Nanobody variants against a phosphotyrosine protein phosphatase I domain

A phenylalanine in a loop, flanked by a helix and a short run ending in proline, marks this site on a phosphotyrosine protein phosphatase I domain-containing protein from Xanthobacteraceae. The binder is a nanobody. Every structure and every effect on binding described here is predicted by computation, not measured.

Target sequence: MTLTRTPAPTEGEAAQALAHIPQRPSILFACRDNSGLSLLAEAMVNHAHRQIRAFSAGIHGSGEVDSVLVDCLDREGIPSDGLSSKPLELFGFSGAPRIDLVVSLVGDAAPRIERMTGVARLPVETWTLEDPSAVSDPRRRRQLYRSLLPRLRDGIAALAAARTEPAAFAA

Starting nanobody: QVQLQESGGGLVQPGGSLRLSCAASGSVSSIYARGWYRQPPGKQREWVATIDRDGIALYADSVKGRFAISRDNAKNTVYLQMNDLKPEDTAVYYCNAMLPFDESWGQGTQVTVSS

Structure prediction before any mutation:
């Protein structure tokens, strides 16, 4: 059972899970339908943090990739070609990439994530963020994506930093 | 490297059927799942169906019961049988191959459902 707690990224389960992986860790960002929020996180990681491999999926099925997200990525100079909205169950297929950490961008989803992936003891961390998929007005979604960028940037940077400082900060 | 080639698109009346094919070549042994996505006019790409190595298939709710994904391992080909087609199924259909650290996409095939 994974708890839905929202600690600072450098002090949470994410930092602990990544610190001991000797190879490039794989992180799965999950949101409601993989139409925006988790795609933004995936795109940001894969663009700027090559020491991590990111994926994304929807916990409650899949949807259409949000055109407002695509516009946001374009303005940030982050590639959006090849992004796809897909259900979390695809990561439970035989031969699917191993995932070292799931970051749930929606609330209490840990029991559903474990069931859908079939991976016992998979670390899950929850980041409490407003999900653009719940916002029907595209102007409000655009404002929301803008406000999410610095929060996601900070969280992603903390995940990347956990890779590079395992013993140096024991004091 | 994996290359994908779709075929089988076309114009069909509502209620009709089409079968799409997607042949894969190159480093096909690393593929763990094959799938179909579609991009309706004026919209972004959306997932339709995926099948894994063991033949386990998943479908989007909008196509369950009407579409069937299948595979022929000897030909490295997956198929999408589309029955009871509706105008909202009009889209460019892309096949997809999922590898552990990459995805490959076909060029797309147009399906138009029009009365």
């Amino acid at each position: 059972m994974t708890l839905t707690r929202t600690p600072a990224p450098t002090e949470g389960e994410a930092a602990q899970a990544l610190a001991h992986i000797p190879q490039r860790p794989s992180i799965l960002f999950a949101c409601r339908d993989n139409s925006g929020l988790s795609l933004l996180a995936e795109a940001m990681v894969n663009h700027a943090h090559r020491q991590i491999r990111a994926f994304s999926a929807g916990i409650h099925g899949s949807g259409e990739v949000d055109s407002v997200l695509v516009d946001c990525l374009d303005r940030e100079g982050i590639p959006s070609d090849g992004l796809s909205s897909k259900p979390l169950e695809l990561f439970g297929f035989s031969g699917a990439p191993r995932i070292d950490l799931v970051v749930s961008l929606v609330g209490d989803a840990a029991p559903r994530i474990e069931r859908m992936t079939g991976v016992a003891r998979l670390p899950v961390e929850t980041w409490t963020l407003e999900d653009p998929s719940a916002v029907s007005d595209p102007r409000r979604r655009r404002q929301l994506y803008r406000s999410l960028l610095p929060r996601l940037r900070d969280g992603i940077a903390a995940l990347a930093a956990a890779r590079t400082e395992p013993a140096a900060f024991a004091a | 490297q994996v290359q994908l080639q779709e075929s089988g698109g076309g114009l069909v009346q509502p209620g009709g059927s089409l079968r799409l094919s997607c042949a894969a070549s190159g480093s096909v042994s690393s593929i763990y799942a094959r799938g179909w996505y579609r991009q309706p006019p004026g919209k972004q790409r959306e997932w339709v169906a995926t099948i894994d190595r063991d033949g386990i298939a998943l479908y989007a709710d909008s196509v369950k019961g009407r579409f069937a994904i299948s595979r022929d391992n000897a030909k490295n080909t997956v198929y999408l049988q589309m029955n009871d087609l509706k105008p909202e199924d009009t889209a460019v259909y892309y096949c997809n191959a999922m590898l552990p650290f990459d995805e490959s996409w076909g060029q797309g095939t147009q399906v138009t459902v029009s009365s």

Residues are numbered sequentially along each chain, not by an antibody scheme. Replacements are always in the binder, whose variable loops are CDR1, CDR2 and CDR3. Each variant is built on and compared with the working design, the best one so far.

1. Up, down or flat: predicted binding with tyrosine in place of Leu58? Result: down, by a lot. In CDR2, leucine rests against the target's Glu89 and Phe93, whereas tyrosine keeps only Phe93. A long, rigid ring may fit between the two less well than a compact, branched side chain. Leu58 stays.

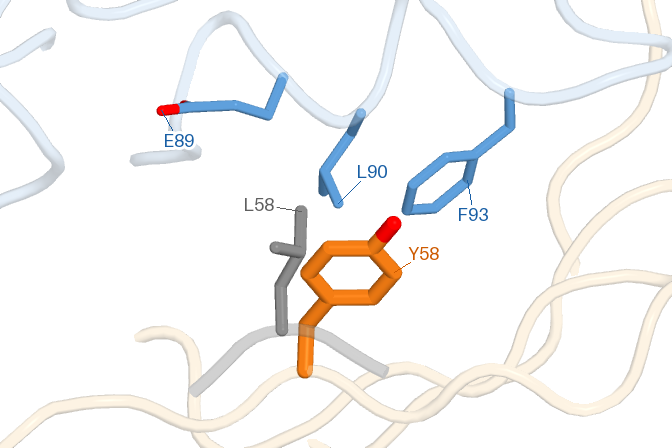
Tyrosine in place of Leu58 near target Glu89, Leu90 and Phe93, with the old side chain gray, the new one orange and the target's residues blue. In every panel, a dashed line is a polar contact in that particular model; the discussion ignores those that don't recur across predictions.

2. What would you expect leucine in place of Tyr32, with serine in place of Phe101, to do to binding? Result: probably weaken it greatly, the model says. Tyr32 in CDR1 lies across target Phe93, Gly95, Ala96 and Pro97, but leucine reaches only Gly95. In CDR3, Phe101 grazes target Ser26, Arg53 and Phe55, and serine only Arg53. The binder shifts, gaining a salt bridge from its Lys43 to target Glu64 but losing Gln44's hydrogen bond to that residue's neighborhood in the framework contact. The lost ring at 32 is a plausible cause, though neither replacement is tested alone.

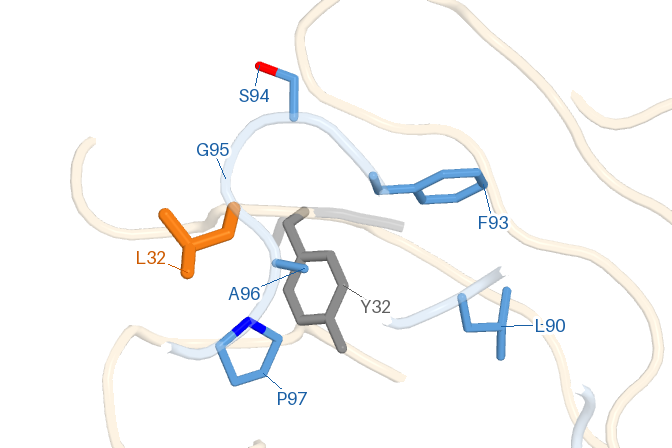
Leucine in place of Tyr32, beside target Phe93, Gly95, Ala96 and Pro97.

3. Does tyrosine in place of Asp52, with glutamate in place of Asp54, reduce affinity? Result: yes, predicted affinity falls steeply. In CDR2, Asp52 touches target Phe93 and Asp54 just brushes Ser94. The variant cannot be placed reliably on the target, so its contacts are unknown. Tyrosine may crowd Phe93, but either replacement could be responsible.

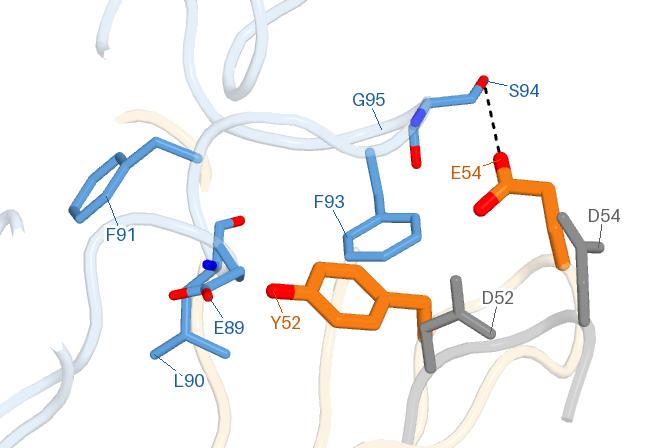
Tyrosine in place of Asp52 and glutamate in place of Asp54, near target Phe93 and Ser94.

4. Should glutamate in place of Phe101 leave binding intact, or change it? Result: it is expected to leave it intact. The ring's faint contacts with target Ser26, Arg53 and Phe55 give way to a backbone hydrogen bond with Arg53. Such a bond needs no particular side chain, and the ring seems to contribute little at this stage. The working design keeps Phe101.

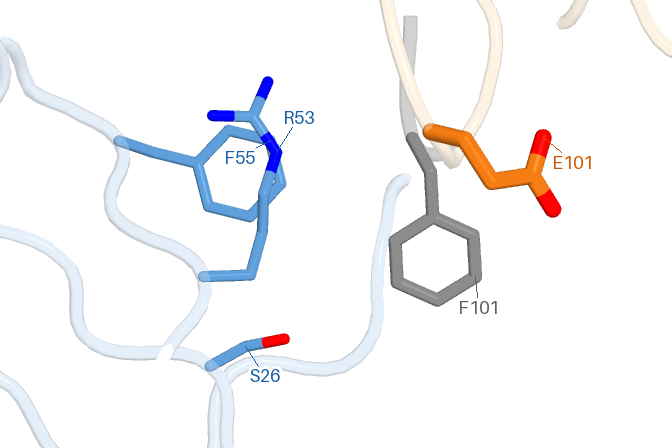
Glutamate in place of Phe101, near target Ser26, Arg53 and Phe55.

5. Good or bad for binding: methionine in place of Arg34? Result: good, by prediction. Neither side chain at this CDR1 position touches the target steadily. However, the binder's Phe101 now settles against target Arg53 and Phe55 and makes a backbone hydrogen bond with Arg53. The effect looks indirect: an uncharged side chain may let CDR3 sit more favorably. Met34 joins the working design.

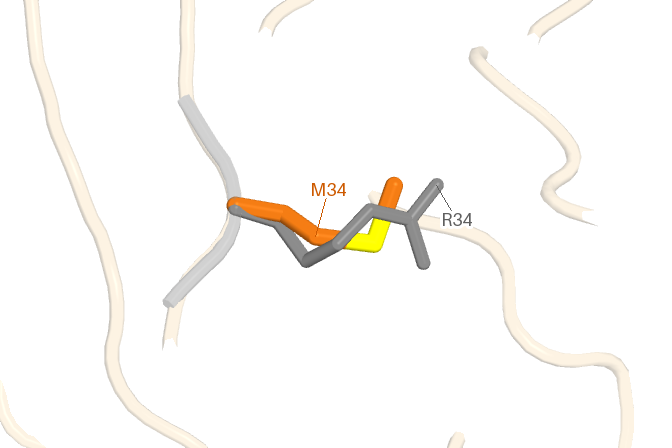
Methionine in place of Arg34, with no target residue close enough to be drawn.

6. Should a variant with methionine in place of Ala33 and tyrosine in place of Thr50 bind worse than the working design? Result: yes, it is predicted to bind far worse. Ala33 in CDR1 meets target Phe93, and Thr50 in CDR2 meets Leu90 and Phe93. With both enlarged, no dependable binding arrangement emerges. Overcrowding around Phe93 is a reasonable guess, though the blame cannot be divided.

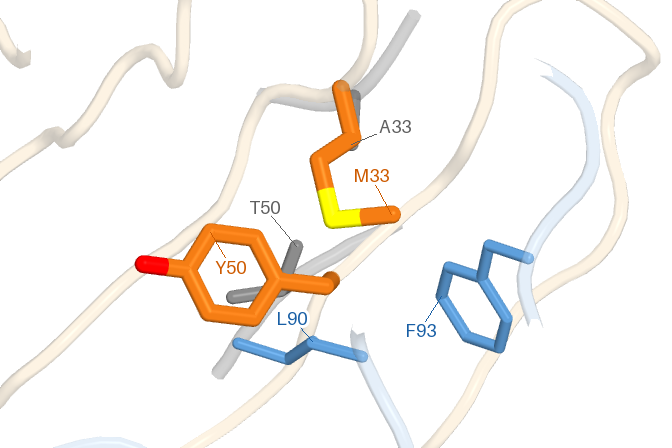
Tyrosine in place of Thr50 and methionine in place of Ala33, beside target Leu90 and Phe93.

7. Up, down or flat with serine in place of the binder's Arg53 and phenylalanine in place of Pro100? Result: predicted binding goes down. Position 53 in CDR2 has no steady contact either way. In CDR3, Pro100 skims target Phe55, Gly95 and Pro97, while phenylalanine leans on Pro97. Its neighbor Phe101 loses its packing against target Arg53 and Phe55, so the extra bulk may displace the loop, although serine's part is unknown.

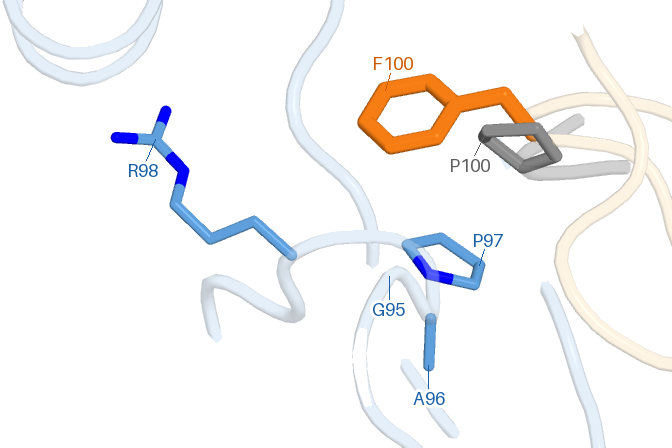
Phenylalanine in place of Pro100 near target Gly95, Ala96, Pro97 and Arg98, with the old binder superimposed on the new pose.

8. What would histidine in place of the binder's Arg53, with asparagine in place of Leu58, do to binding? Result: it is predicted to weaken it severely. The model finds no trustworthy placement. The arginine has no steady target contact to lose, whereas Leu58 touches target Glu89 and Phe93. Suspicion therefore falls on polar asparagine as a poor partner for the ring, without proof from this pair.

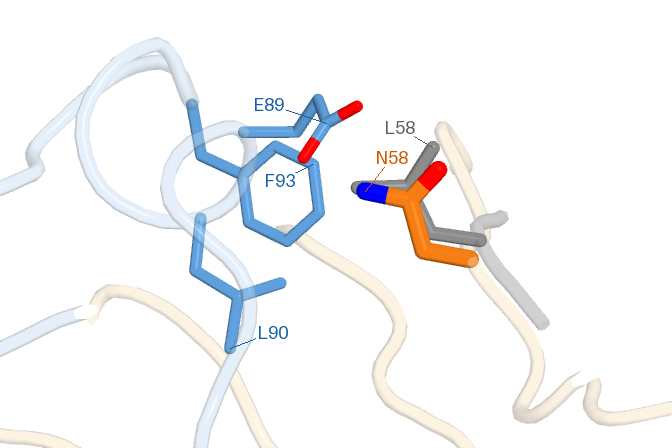
Asparagine in place of Leu58, near target Glu89, Leu90 and Phe93.

9. Does valine in place of Asp52, with phenylalanine in place of Pro100, reduce affinity? Result: yes, computed affinity drops sharply. Asp52 adjoins target Phe93 and Pro100 lies lightly by Pro97, but the variant's position is too uncertain to read contacts from. Phe100 still allows a defined complex in variant 7, hinting that branched valine adds trouble, though it is never tested alone.

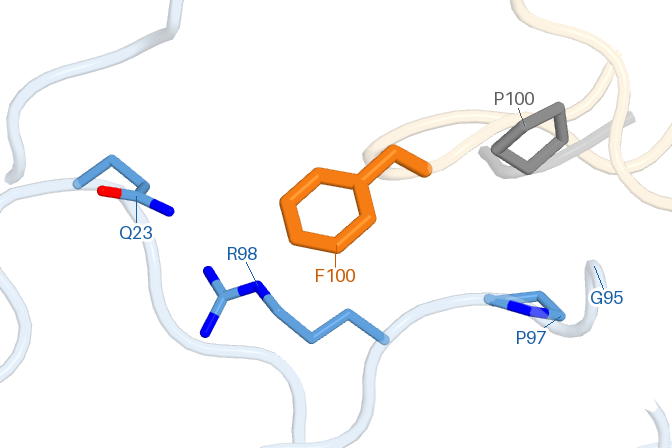
Phenylalanine in place of Pro100, near target Gln23, Gly95, Pro97 and Arg98.

10. Should phenylalanine in place of Tyr32 leave binding intact, or change it? Result: the prediction changes, much for the worse. Only a hydroxyl is removed, and the ring still covers target Phe93, Gly95, Ala96 and Pro97. In the framework, the binder's Gln44 loses its packing against target Glu64, and its Glu46 comes near that like charge. The local contacts do not explain so large a loss. Tyr32 stays.

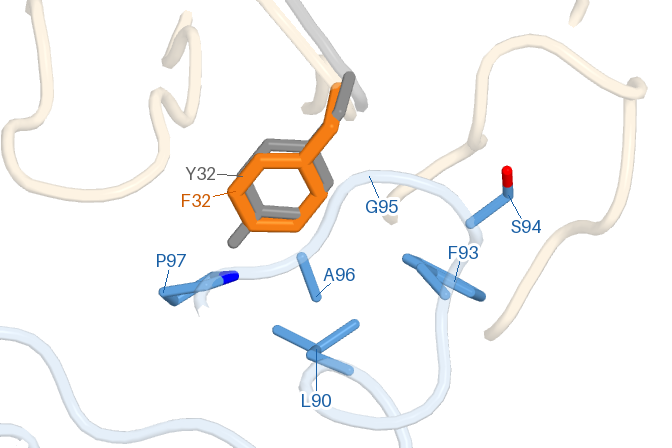
Phenylalanine in place of Tyr32, beside target Phe93, Gly95, Ala96 and Pro97.

11. Good or bad for binding: serine in place of Asp52? Result: good, in the model. Serine keeps the contact with target Phe93, and a small neutral group probably suits the face of an aromatic ring better than a carboxylate. The binder's Tyr37 gains a hydrogen bond to the backbone of target Ser85. The gain comes even though binder Thr50 loses its packing against Phe93 and Glu46 presses against the like-charged target Glu64. Ser52 is carried forward.

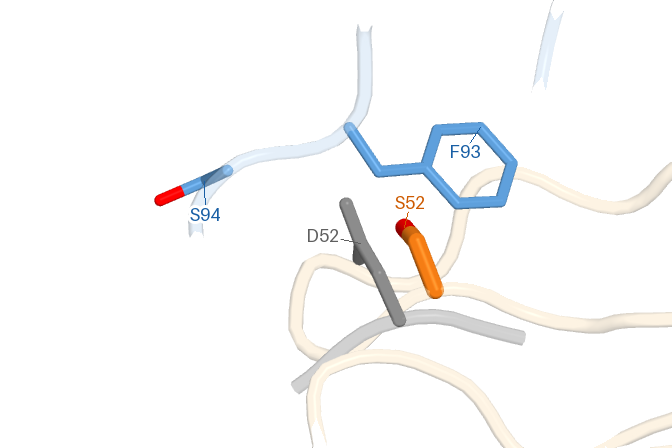
Serine in place of Asp52, beside target Phe93 and Ser94.

12. With Ser52 present, should phenylalanine in place of Tyr32 bind worse than the working design? Result: no, it is predicted to bind about the same. The ring keeps target Phe93, Gly95, Ala96 and Pro97 and adds Leu90, which binder Thr50 gives up. Set beside variant 10, this suggests that the cost of losing the hydroxyl depends on the rest of the design. Tyr32 is retained.

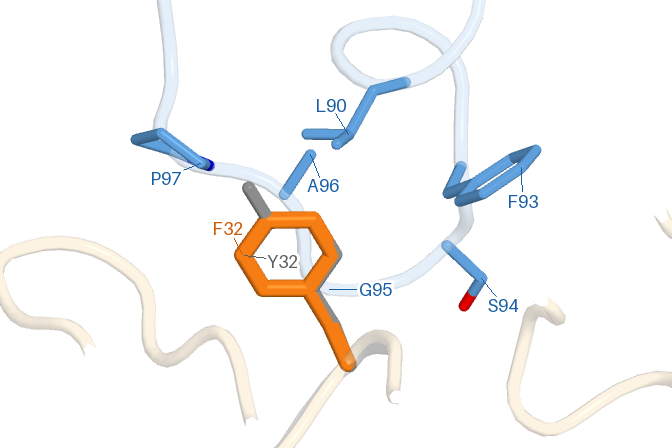
Phenylalanine in place of Tyr32, near target Leu90, Phe93, Gly95, Ala96 and Pro97.

13. Up, down or flat with lysine in place of Ile56 and phenylalanine in place of Met98? Result: predicted binding goes up. In CDR2, lysine touches target Phe93 as isoleucine does. In CDR3, methionine meets only target Leu90, while phenylalanine also reaches Lys86. The binder's Tyr32 gains Leu90 as Thr50 loses it. Broader packing at 98 could help, as could a positive charge beside the target's ring, but neither is isolated. Both enter the working design.

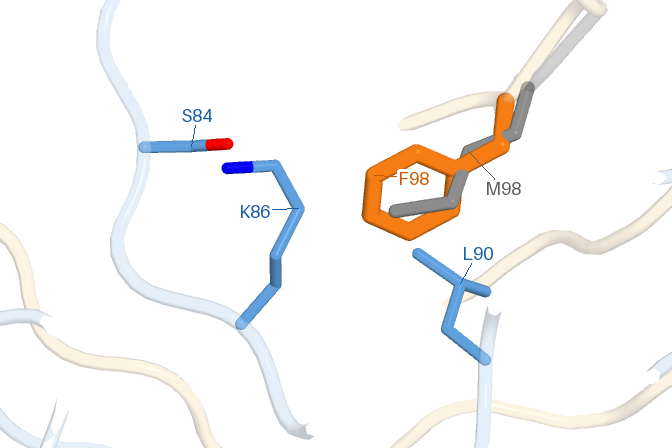
Phenylalanine in place of Met98, near target Ser84, Lys86 and Leu90.

14. What would you expect tyrosine in place of Phe101 to do to binding? Result: probably nothing, according to the prediction. Tyrosine preserves the backbone hydrogen bond with target Arg53 and the packing against Arg53 and Phe55, and also reaches Pro97. Binder Lys43 touches target Glu64 too. These additions bring no clear benefit, so Phe101 stays.

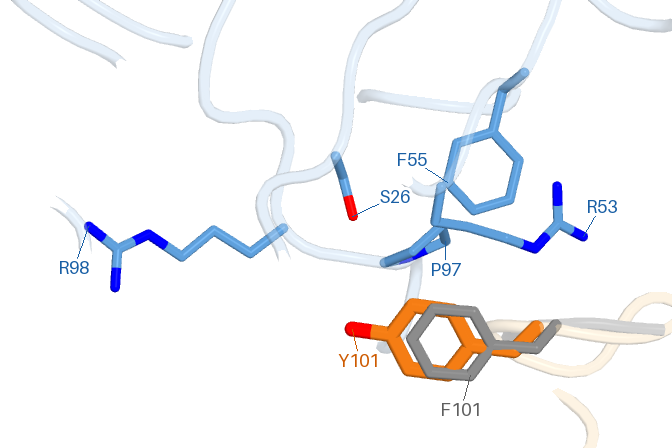
Tyrosine in place of Phe101, near target Ser26, Arg53, Phe55 and Pro97.

15. Does valine in place of Pro100 reduce affinity? Result: no, predicted affinity holds steady. Both side chains rest against target Pro97. A similarly compact nonpolar group apparently does the job without proline's ring. The working design is unchanged.

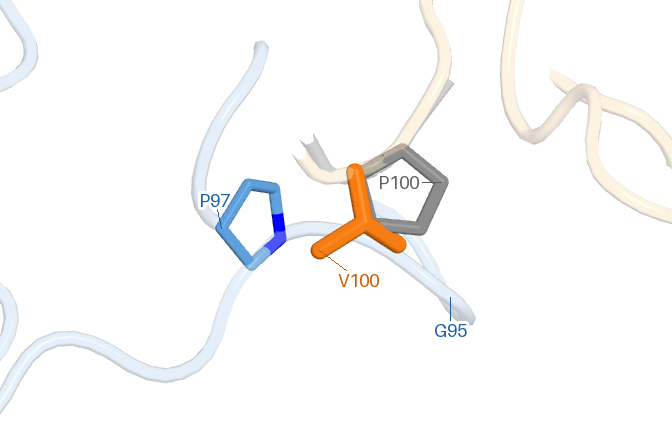
Valine in place of Pro100, near target Gly95 and Pro97.

16. Should phenylalanine in place of Glu103 leave binding intact, or change it? Result: it is predicted to make binding much worse. In CDR3, glutamate forms a hydrogen bond with target Ser84. Phenylalanine cannot supply it and lies against Gly82 instead. Neither that contact nor a new one between binder Leu58 and target Pro87 seems to make up for the missing polar partner. Glu103 stays.

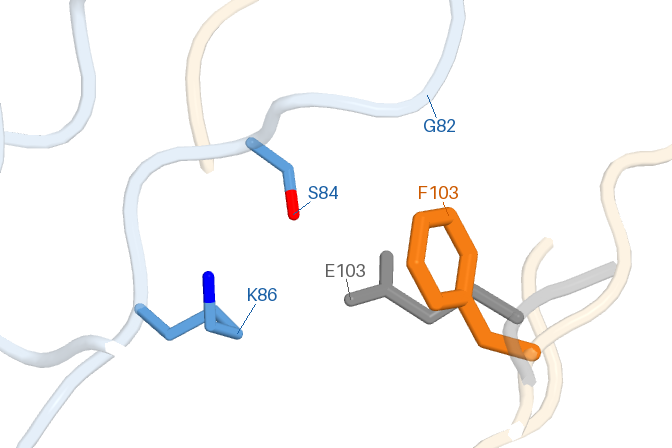
Phenylalanine in place of Glu103, near target Gly82, Ser84 and Lys86.

17. Good or bad for binding: tyrosine in place of Thr50? Result: very bad, as modelled. Threonine now only grazes target Leu90 and Phe93, while tyrosine presses against Pro87 and Leu90. In the framework, binder Gln44 loses target Val65 and Ser67, and Glu46 loses its packing against Glu64. The ring may wedge the surfaces apart, which would also fit variant 6. Thr50 stays.

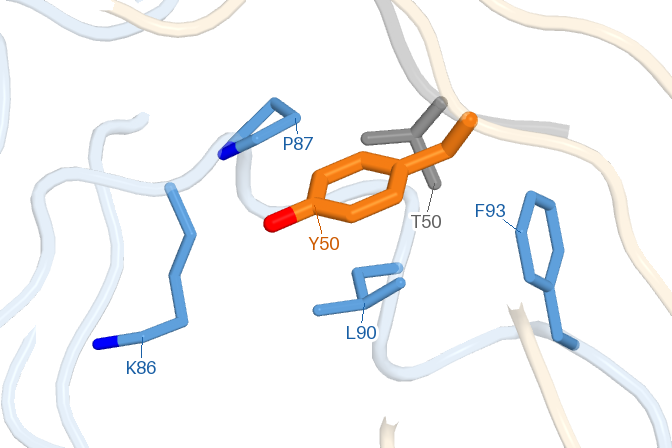
Tyrosine in place of Thr50, near target Lys86, Pro87, Leu90 and Phe93.

The best design overall is variant 13, which carries Met34, Ser52, Lys56 and Phe98. It is predicted to bind far better than the starting nanobody, with a confidently modelled interface.

Final nanobody: QVQLQESGGGLVQPGGSLRLSCAASGSVSSIYAMGWYRQPPGKQREWVATISRDGKALYADSVKGRFAISRDNAKNTVYLQMNDLKPEDTAVYYCNAFLPFDESWGQGTQVTVSS

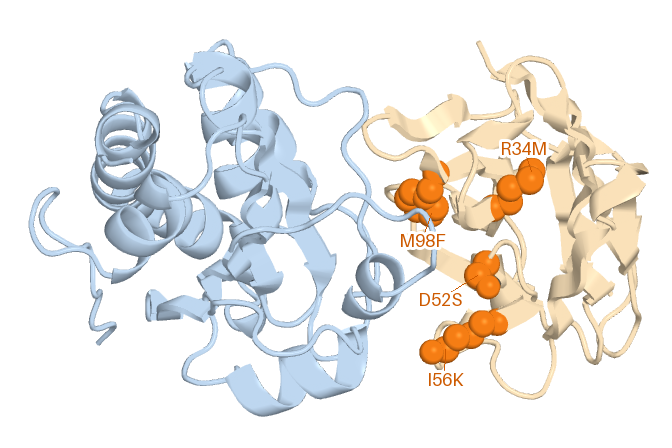
The whole final complex, with the target pale blue, the binder pale orange and the side chains that differ from the start as orange spheres.

What does this target want from a binder? The predictions favor a close fit around its Phe93, supplied by the binder's Tyr32, Ala33, Ser52, Lys56 and Leu58. An aromatic ring at 32 also covers the target's Gly95 to Pro97, and tyrosine is the safer choice. Position 52 does best small and neutral, and 58 as leucine. Phe98, favored together with Lys56, covers target Lys86 and Leu90, while methionine at 34 seems to help indirectly.

Further along CDR3, the predictions favor a compact residue at 100 against target Pro97 and a hydrogen-bonding glutamate at 103 for Ser84. Position 101 is more tolerant, bonding to target Arg53 through the backbone. The framework completes the interface, with binder Tyr37 and Trp105 at target Ser84, Trp47 at Ser62 and Pro87, and Gln44 at Glu64, Val65 and Ser67.

The predictions argue against tyrosine at 50 or 58 and phenylalanine at 103. Bulk at 33, 52 or 100, leucine at 32 and asparagine at 58 are also suspect, though each is seen only in combination. An added contact is no guarantee of stronger predicted binding, especially when it displaces others.